Mutational analysis of a minibinder against a Sphingomonas YCII-related protein

The target was a YCII-related domain-containing protein from Sphingomonas, possibly represented by a single domain.

Target sequence: MCVVVLTYVPDLSAVDAVLDLHLEWLRRQYAEGRVLASGRRSPRTGGVLICRGEKDTIDRLVATDPFVTSGVATADVISFTASMVAPGLTGLVG

Starting minibinder, 64 residues: STYRQRVKRRFVQAIADGDREEQTRVLEEDLGLSRELVESLFEKLSAPGLIAFVVRYQRDYMGA

The predicted pose of the binder on its target:
């Protein structure tokens, strides 16, 4: 599994201009089972994606995110093995 | 839903795609900028800087 940390550029008006394209990309990733959860960081410095897949696969995936391709965000991909999970999430155990 | 929103979306898509020709077309034809200014913007601004410029230009010069 991977955690993706997106970090915005300082100018949020540029980020907001790309947001609809990012949300369209994100909907596709949910539909394809690659993103399991996502949210905005607090304070508003970026976002977080919870992804199913190996680091190399998720690196390539996030490189196609309009936030990344337009340059309004950078991505840090942290891979991990889900050794323990909540009840009902046993399919995620590595 | 407005022309200005469609122009902004078109520009942002062109930035995300790396499509310099489409970026140029939007700046010259839809925003009405001179070729000289467009070349200067490409020379001086990053991709997010160009996006920010378009957002500010539409706000300040094309009405709400």
């Amino acid at each position: 599994m991977c955690v993706v940390v997106l970090t915005y550029v300082p100018d949020l008006s540029a980020v907001d201009a790309v947001l609809d394209l990012h949300l369209e990309w994100l909907r596709r990733q949910y539909a394809e089972g690659r993103v399991l959860a996502s949210g905005r960081r607090s304070p508003r410095t970026g976002g977080v994606l919870i992804c199913r897949g190996e680091k190399d696969t998720i690196d390539r995936l996030v490189a196609t995110d309009p936030f990344v391709t337009s340059g309004v965000a950078t991505a840090d991909v942290i891979s991990f093995t889900a050794s323990m999970v909540a009840p009902g999430l046993t399919g995620l155990v590595g | 839903s407005t022309y200005r929103q469609r122009v902004k979306r078109r520009f942002v898509q062109a930035i995300a795609d790396g499509d310099r020709e489409e970026q140029t077309r939007v700046l010259e034809e839809d925003l009405g900028l001179s070729r000289e200014l467009v070349e200067s913007l490409f020379e001086k601004l990053s991709a997010p800087g160009l996006i920010a410029f378009v957002v500010r230009y539409q706000r300040d010069y094309m009405g709400a």

The target site comprised a helical stretch from Ser13 to Glu24, helical Thr69 and Ser70, and loop residues Val9, Asp11, Gly71 and Val72. All structures were predicted, and binding outcomes were computed from their interfaces rather than measured. Each design mutated the template, meaning the best binder so far, which was replaced only where stated.

1. Arg9His replaced an arginine in binder helix 1 that formed a salt bridge with target Glu24. The variant's predicted grip on the target loosened. His9 lay against target Leu21 instead, probably too short and too weakly charged to maintain the bridge.

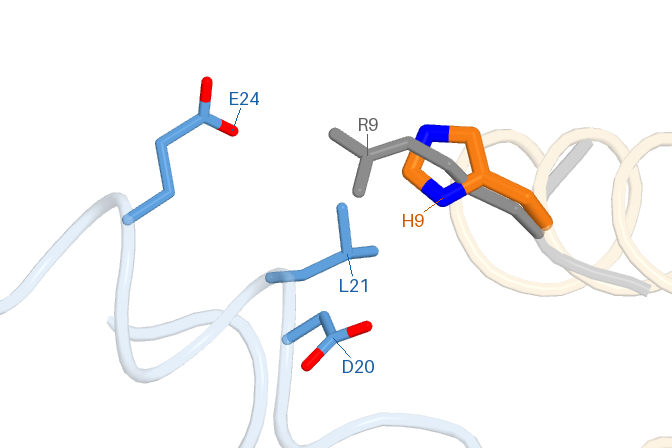
Arg9His with target Asp20, Leu21 and Glu24 (old side chain gray, new orange, target residues blue). Each close-up shows one of several predicted models, with close polar atoms joined by dashes; the text goes by what most predictions agree on, which may be fewer bonds.

2. Gln13Trp and Ile15Leu changed helix 1 residues that rested on target Leu21 and Ser70, respectively. Compared with the template, this binder showed a loss of predicted affinity. It adopted a different pose, with neither new residue in steady contact; the mutations' effects could not be separated.

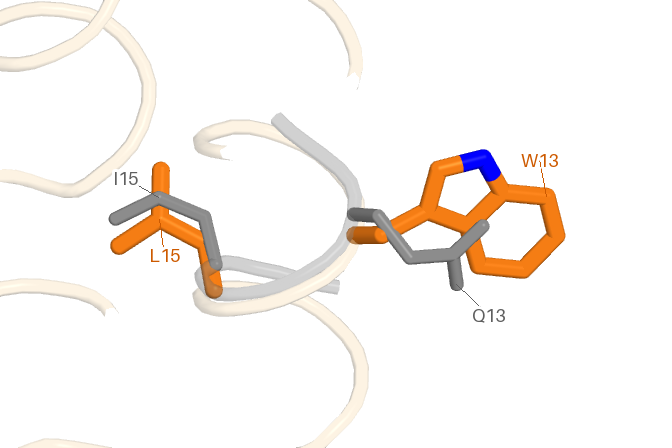
Gln13Trp and Ile15Leu, with the old binder superposed on the new pose.

3. Arg9Val removed the partner of target Glu24, while Ala52Val enlarged a helix 4 residue that grazed target Asp11, Ser13 and Ala14. All told, the variant was predicted to bind far more weakly. It could not be placed reliably, perhaps because of lost charge pairing, crowding at position 52, or both.

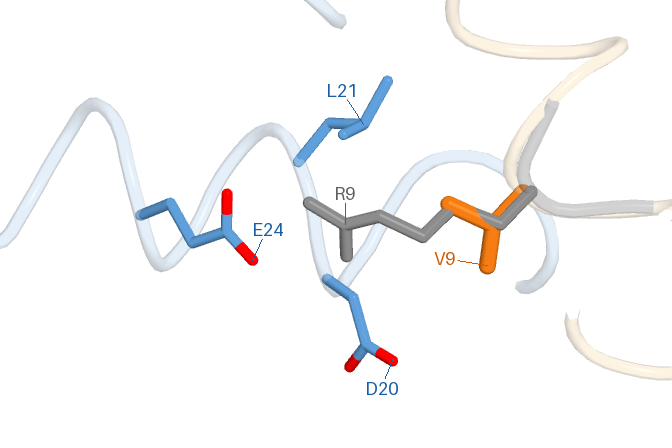
Arg9Val superposed on the template pose, with target Asp20, Leu21 and Glu24.

4. Val12Lys altered a helix 1 contact with target Ala17 and Val18, and Gln13Phe altered the contact with target Leu21. The bottom line was much poorer computed binding. No dependable pose emerged. A charge against this nonpolar patch was plausibly costly, although Phe13 may have contributed.

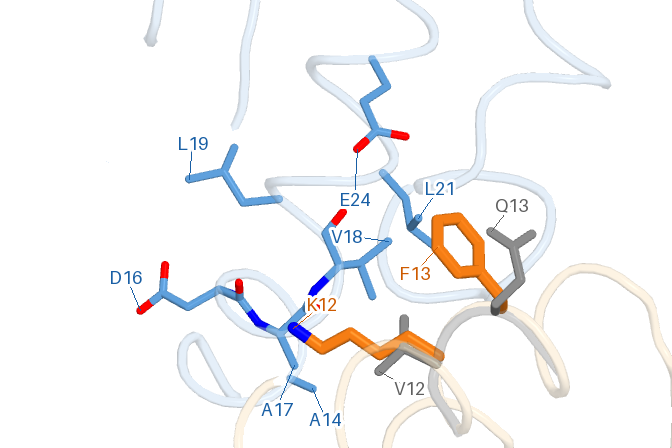
Val12Lys and Gln13Phe on the template pose, with target Ala14, Asp16, Ala17, Val18, Leu19, Leu21 and Glu24.

5. Ile15Leu changed the residue against target Ser70, and Ala16Met changed its neighbor, which had a backbone hydrogen bond to target Thr69. The pair was a large predicted setback. The pose became uncertain. A backbone bond needs no long side chain, and methionine may have obstructed the close approach, but its effect was not isolated.

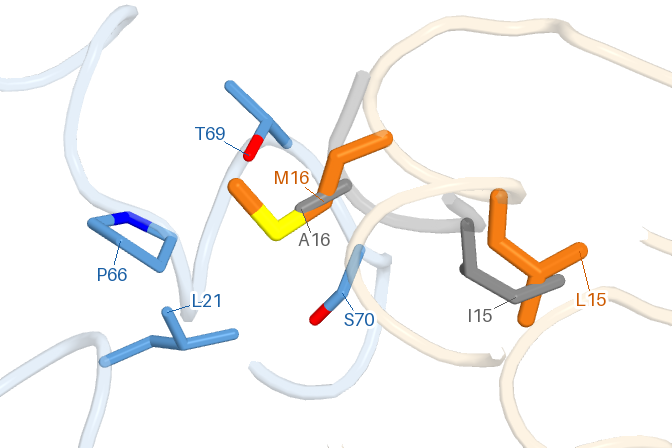
Ile15Leu and Ala16Met with target Leu21, Pro66, Thr69 and Ser70.

6. Arg9Gln substituted a neutral amide for the arginine paired with target Glu24. With it introduced, the computed verdict was impaired binding. Gln9 only brushed target Asp20, suggesting that polarity alone could not replace the salt bridge.

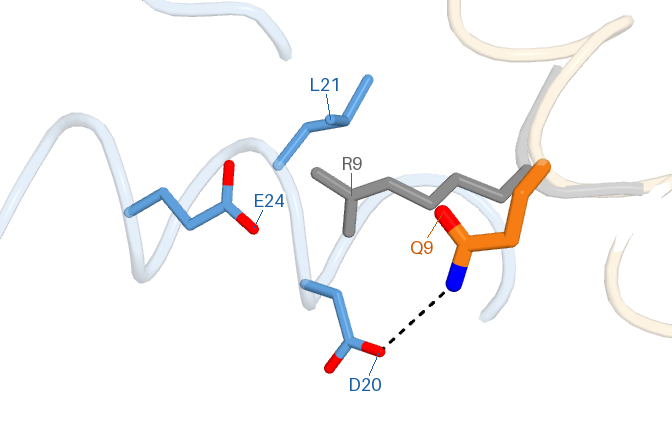
Arg9Gln with target Asp20, Leu21 and Glu24.

7. Val12Glu replaced the valine on target Ala17 and Val18, and Val55Tyr replaced a helix 4 valine in marginal contact with target Ser13 and Ala17. The modelled grip loosened. No reliable pose was found. As in design 4, charge at position 12 may have suited the nonpolar surface poorly, though a second mutation again confounded the result.

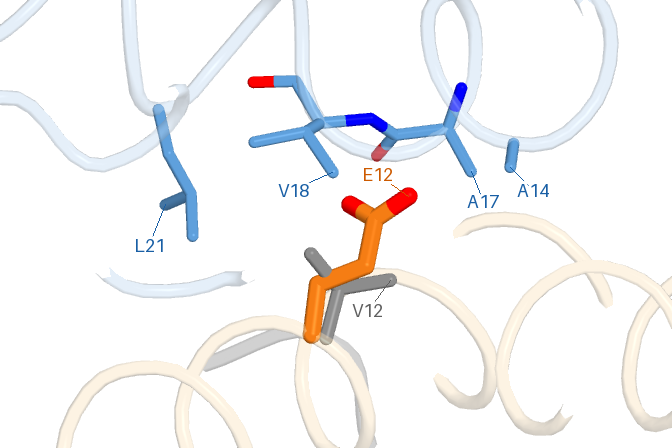
Val12Glu on the template pose, with target Ala14, Ala17, Val18 and Leu21.

8. Leu37Arg changed a helix 3 residue with no persistent target contact. Relative to the template, the binder gained predicted affinity, and it became the new template. Arg37 also lacked a steady partner, so contacts did not explain the gain.

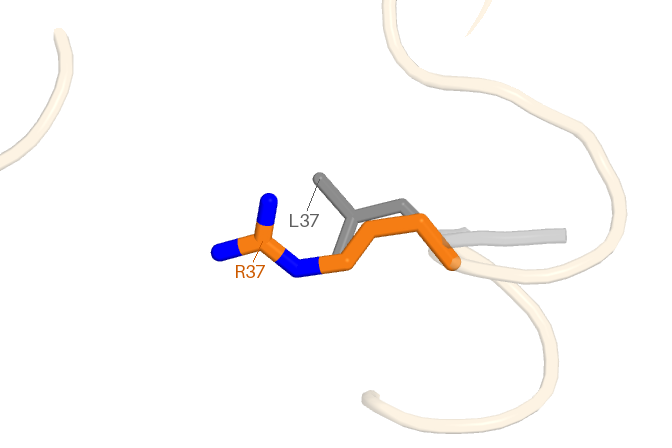
Leu37Arg, with no target residue near enough to draw.

9. Arg9Glu reversed the charge that had paired with target Glu24. Overall, the variant was expected to bind more weakly. The binder sat differently and Glu9 held no stable contact, consistent with repulsion from acidic target Asp20 and Glu24.

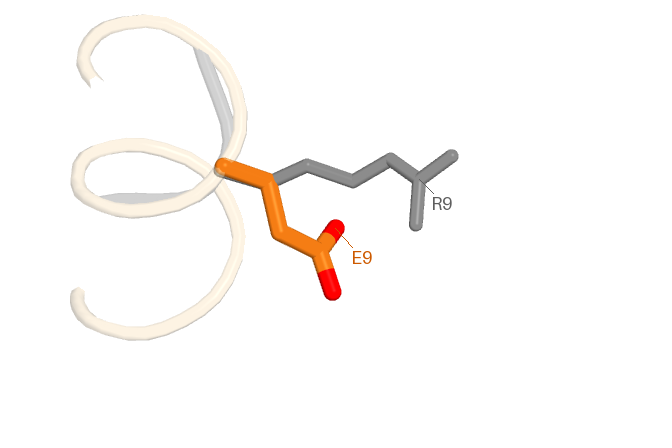
Arg9Glu, with the old binder superposed on the new pose.

10. Arg9Lys exchanged the cation bridging to target Glu24, while Thr24Ile changed a binder helix 2 residue without steady target contact. The net result was much poorer predicted binding. Lys9 kept the bridge, Ile24 gained no partner, and the pose shifted. Preserving the charge pair was apparently insufficient.

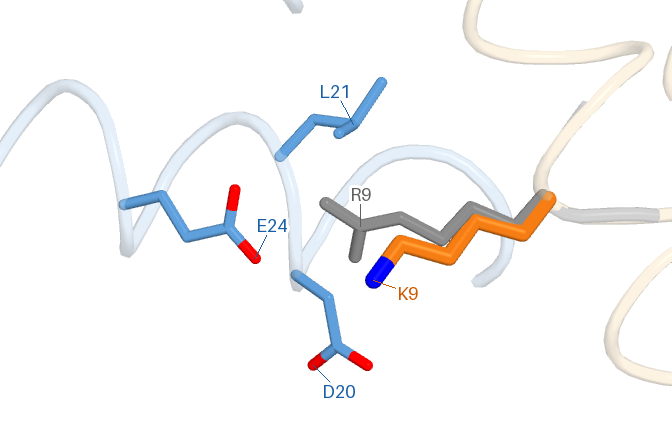
Arg9Lys with target Asp20, Leu21 and Glu24.

11. Arg56Tyr replaced a helix 4 arginine that formed a salt bridge with target Asp11. By prediction, this was a major setback. The binder had no well-defined placement, probably because neutral tyrosine could not supply the charge pairing at this end of the site.

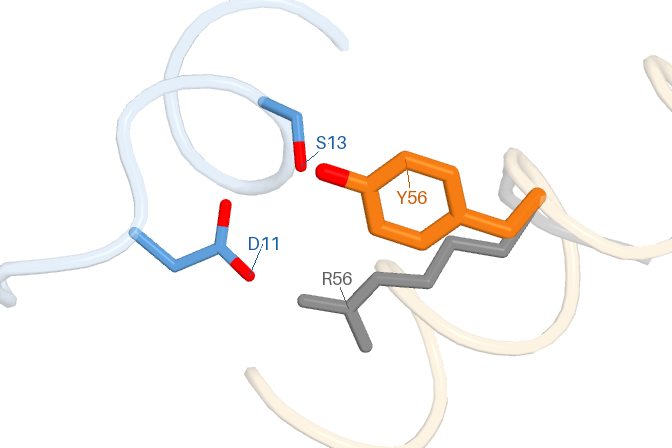
Arg56Tyr on the template pose, with target Asp11 and Ser13.

12. Gln13Val shortened the side chain lying on target Leu21. The predicted verdict for binding was impairment. The pose changed and Val13 made no lasting contact, suggesting that reach mattered more here than hydrophobicity.

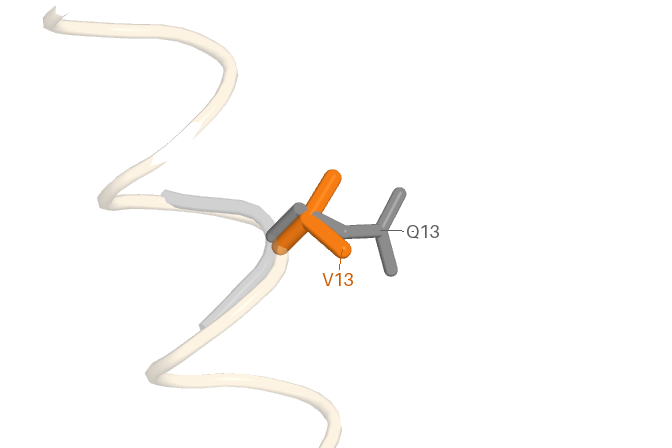
Gln13Val, with the old binder superposed on the new pose.

13. Gln13Ile placed a larger branched residue at the same contact with target Leu21. The computed grip loosened greatly. Ile13 lacked a steady partner in a different pose. Like valine, isoleucine branches next to the backbone and may have been unable to follow glutamine's path.

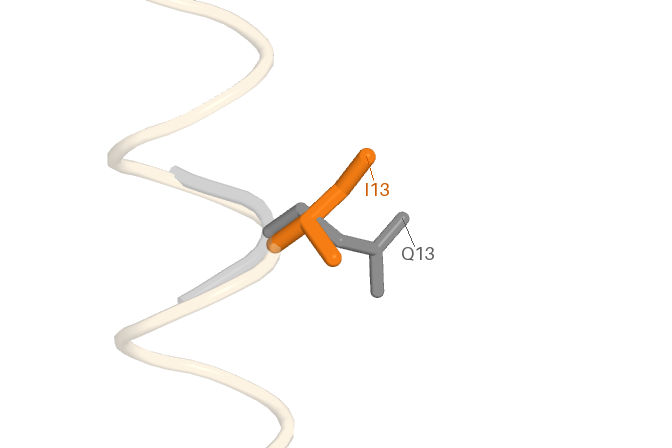
Gln13Ile, with the old binder superposed on the new pose.

14. Arg9Lys, now alone, replaced the partner of target Glu24. Against the template, the binder showed a loss of modelled affinity. Lys9 had no steady contact in an altered pose, suggesting that arginine's reach and forked guanidinium group mattered beyond charge. The larger loss in design 10 hinted at an added cost from Thr24Ile.

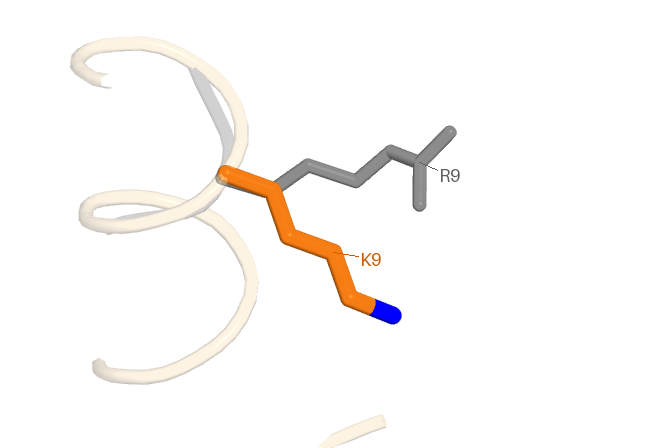
Arg9Lys, with the old binder superposed on the new pose.

15. Arg4Lys in helix 1 and Tyr61Phe in helix 4 changed residues without consistent target contacts. All told, the variant was predicted to bind more strongly, and both mutations entered the template. Neither new residue engaged the target steadily, so contacts offered no explanation, and neither could be credited alone.

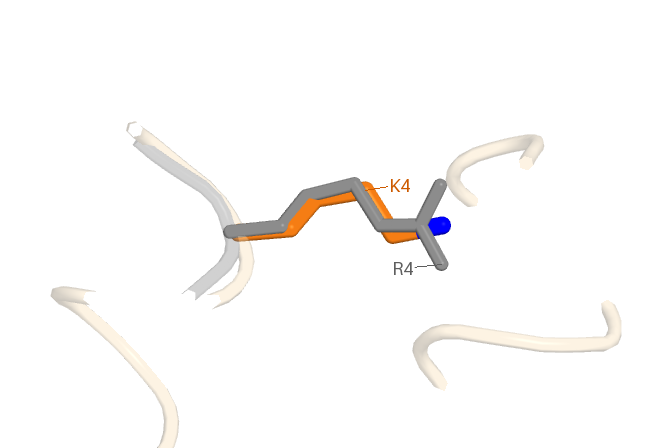
Arg4Lys, with no target residue near enough to draw.

16. Lys8Gln neutralized a helix 1 residue that lightly touched target Ala17. The upshot was much poorer computed binding. No trustworthy pose remained. So slight a contact hardly explained the loss, although lysine's charge may have complemented the acidic site.

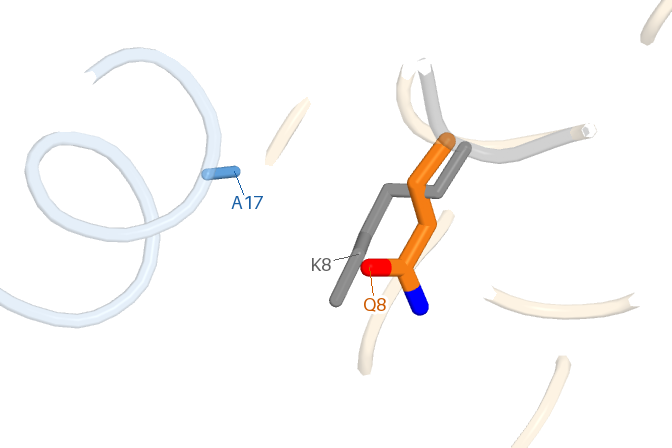
Lys8Gln on the template pose, with target Ala17.

17. Gln13Arg lengthened and charged the residue resting on target Leu21. It was predicted to be roughly a wash and was not retained. Arg13 kept that contact, plausibly through its flexible, unbranched stem, and added a salt bridge to target Glu24. That acid was already paired with binder Arg9 in the template, which may have limited the benefit.

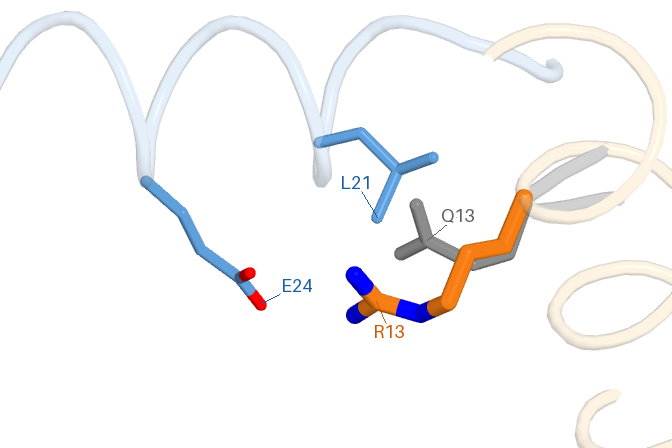
Gln13Arg with target Leu21 and Glu24.

18. Pro48Ser replaced a helix 4 proline nestled against target Val9, Gly71 and Val72. With serine introduced, the computed verdict was severely impaired binding. Ser48 retained only target Val72, while binder Val12 gained contact with target Leu21. Proline's rigid, nonpolar ring probably fitted these loops better than a small hydroxyl side chain.

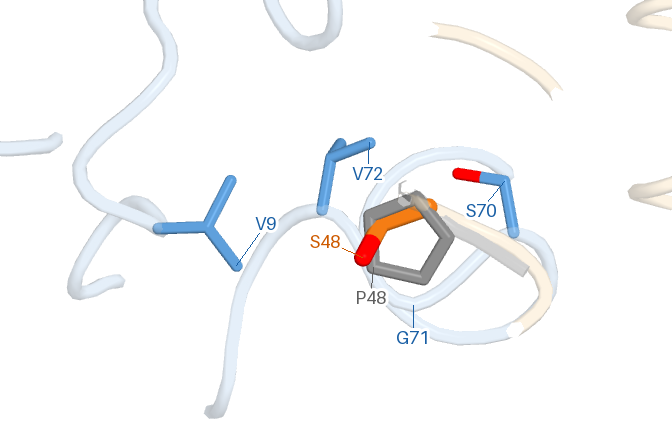
Pro48Ser with target Val9, Ser70, Gly71 and Val72.

19. Ala47Lys extended a helix 4 residue that scarcely reached target Ser70. The predicted grip tightened, and the mutation was kept. Lys47 lay against target Ser70 and hydrogen-bonded to the backbone of target Thr69, while binder Lys8 settled onto target Ala17. Lysine's length probably provided packing while delivering its amine to a backbone carbonyl.

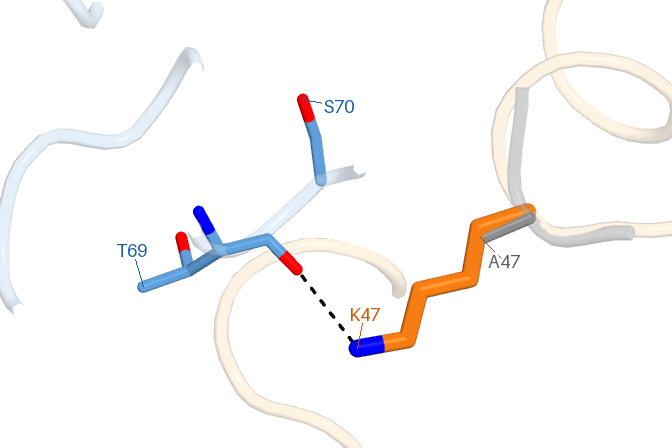
Ala47Lys with target Thr69 and Ser70.

Design 19 was the best overall, carrying Arg4Lys, Leu37Arg, Ala47Lys and Tyr61Phe. Its predicted binding was far better than that of the starting design, and its interface was modelled with confidence.

Final sequence: STYKQRVKRRFVQAIADGDREEQTRVLEEDLGLSRERVESLFEKLSKPGLIAFVVRYQRDFMGA

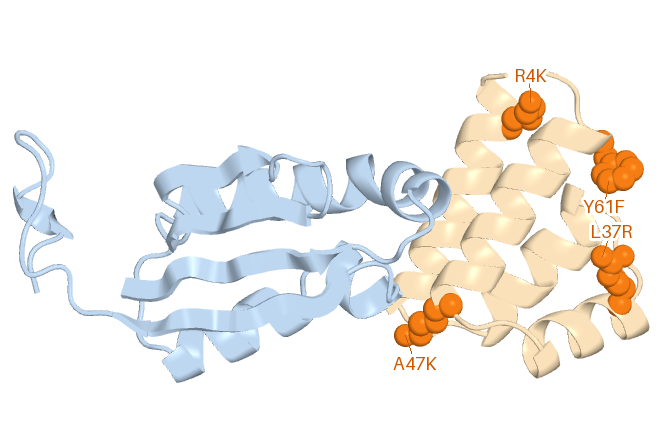
The final complex, with the target pale blue, the binder pale orange and side chains differing from the start as orange spheres.

The predictions favored a binder whose helices 1 and 4 combined compact packing with two salt bridges, from binder Arg9 to target Glu24 and from binder Arg56 to target Asp11. Modest nonpolar binder side chains supplied most of the packing: Val12 on target Ala17 and Val18, Ile15 on target Ser70, Pro48 on target Val9 and Gly71, and Ile51, never varied, on target Ala14. Small Ala16 made a backbone hydrogen bond to target Thr69. Long, flexible side chains suited three further binder positions, with lysine at 8 and 47 and glutamine or arginine at 13.

The predictions disfavored every tested replacement of binder Arg9, even lysine, along with neutralizing Lys8 or Arg56, serine at 48, and valine or isoleucine at 13. Charge at 12, aromatics at 13, leucine at 15 and added bulk at 16, 52 or 55 also appeared best avoided, although that evidence came only from paired mutations.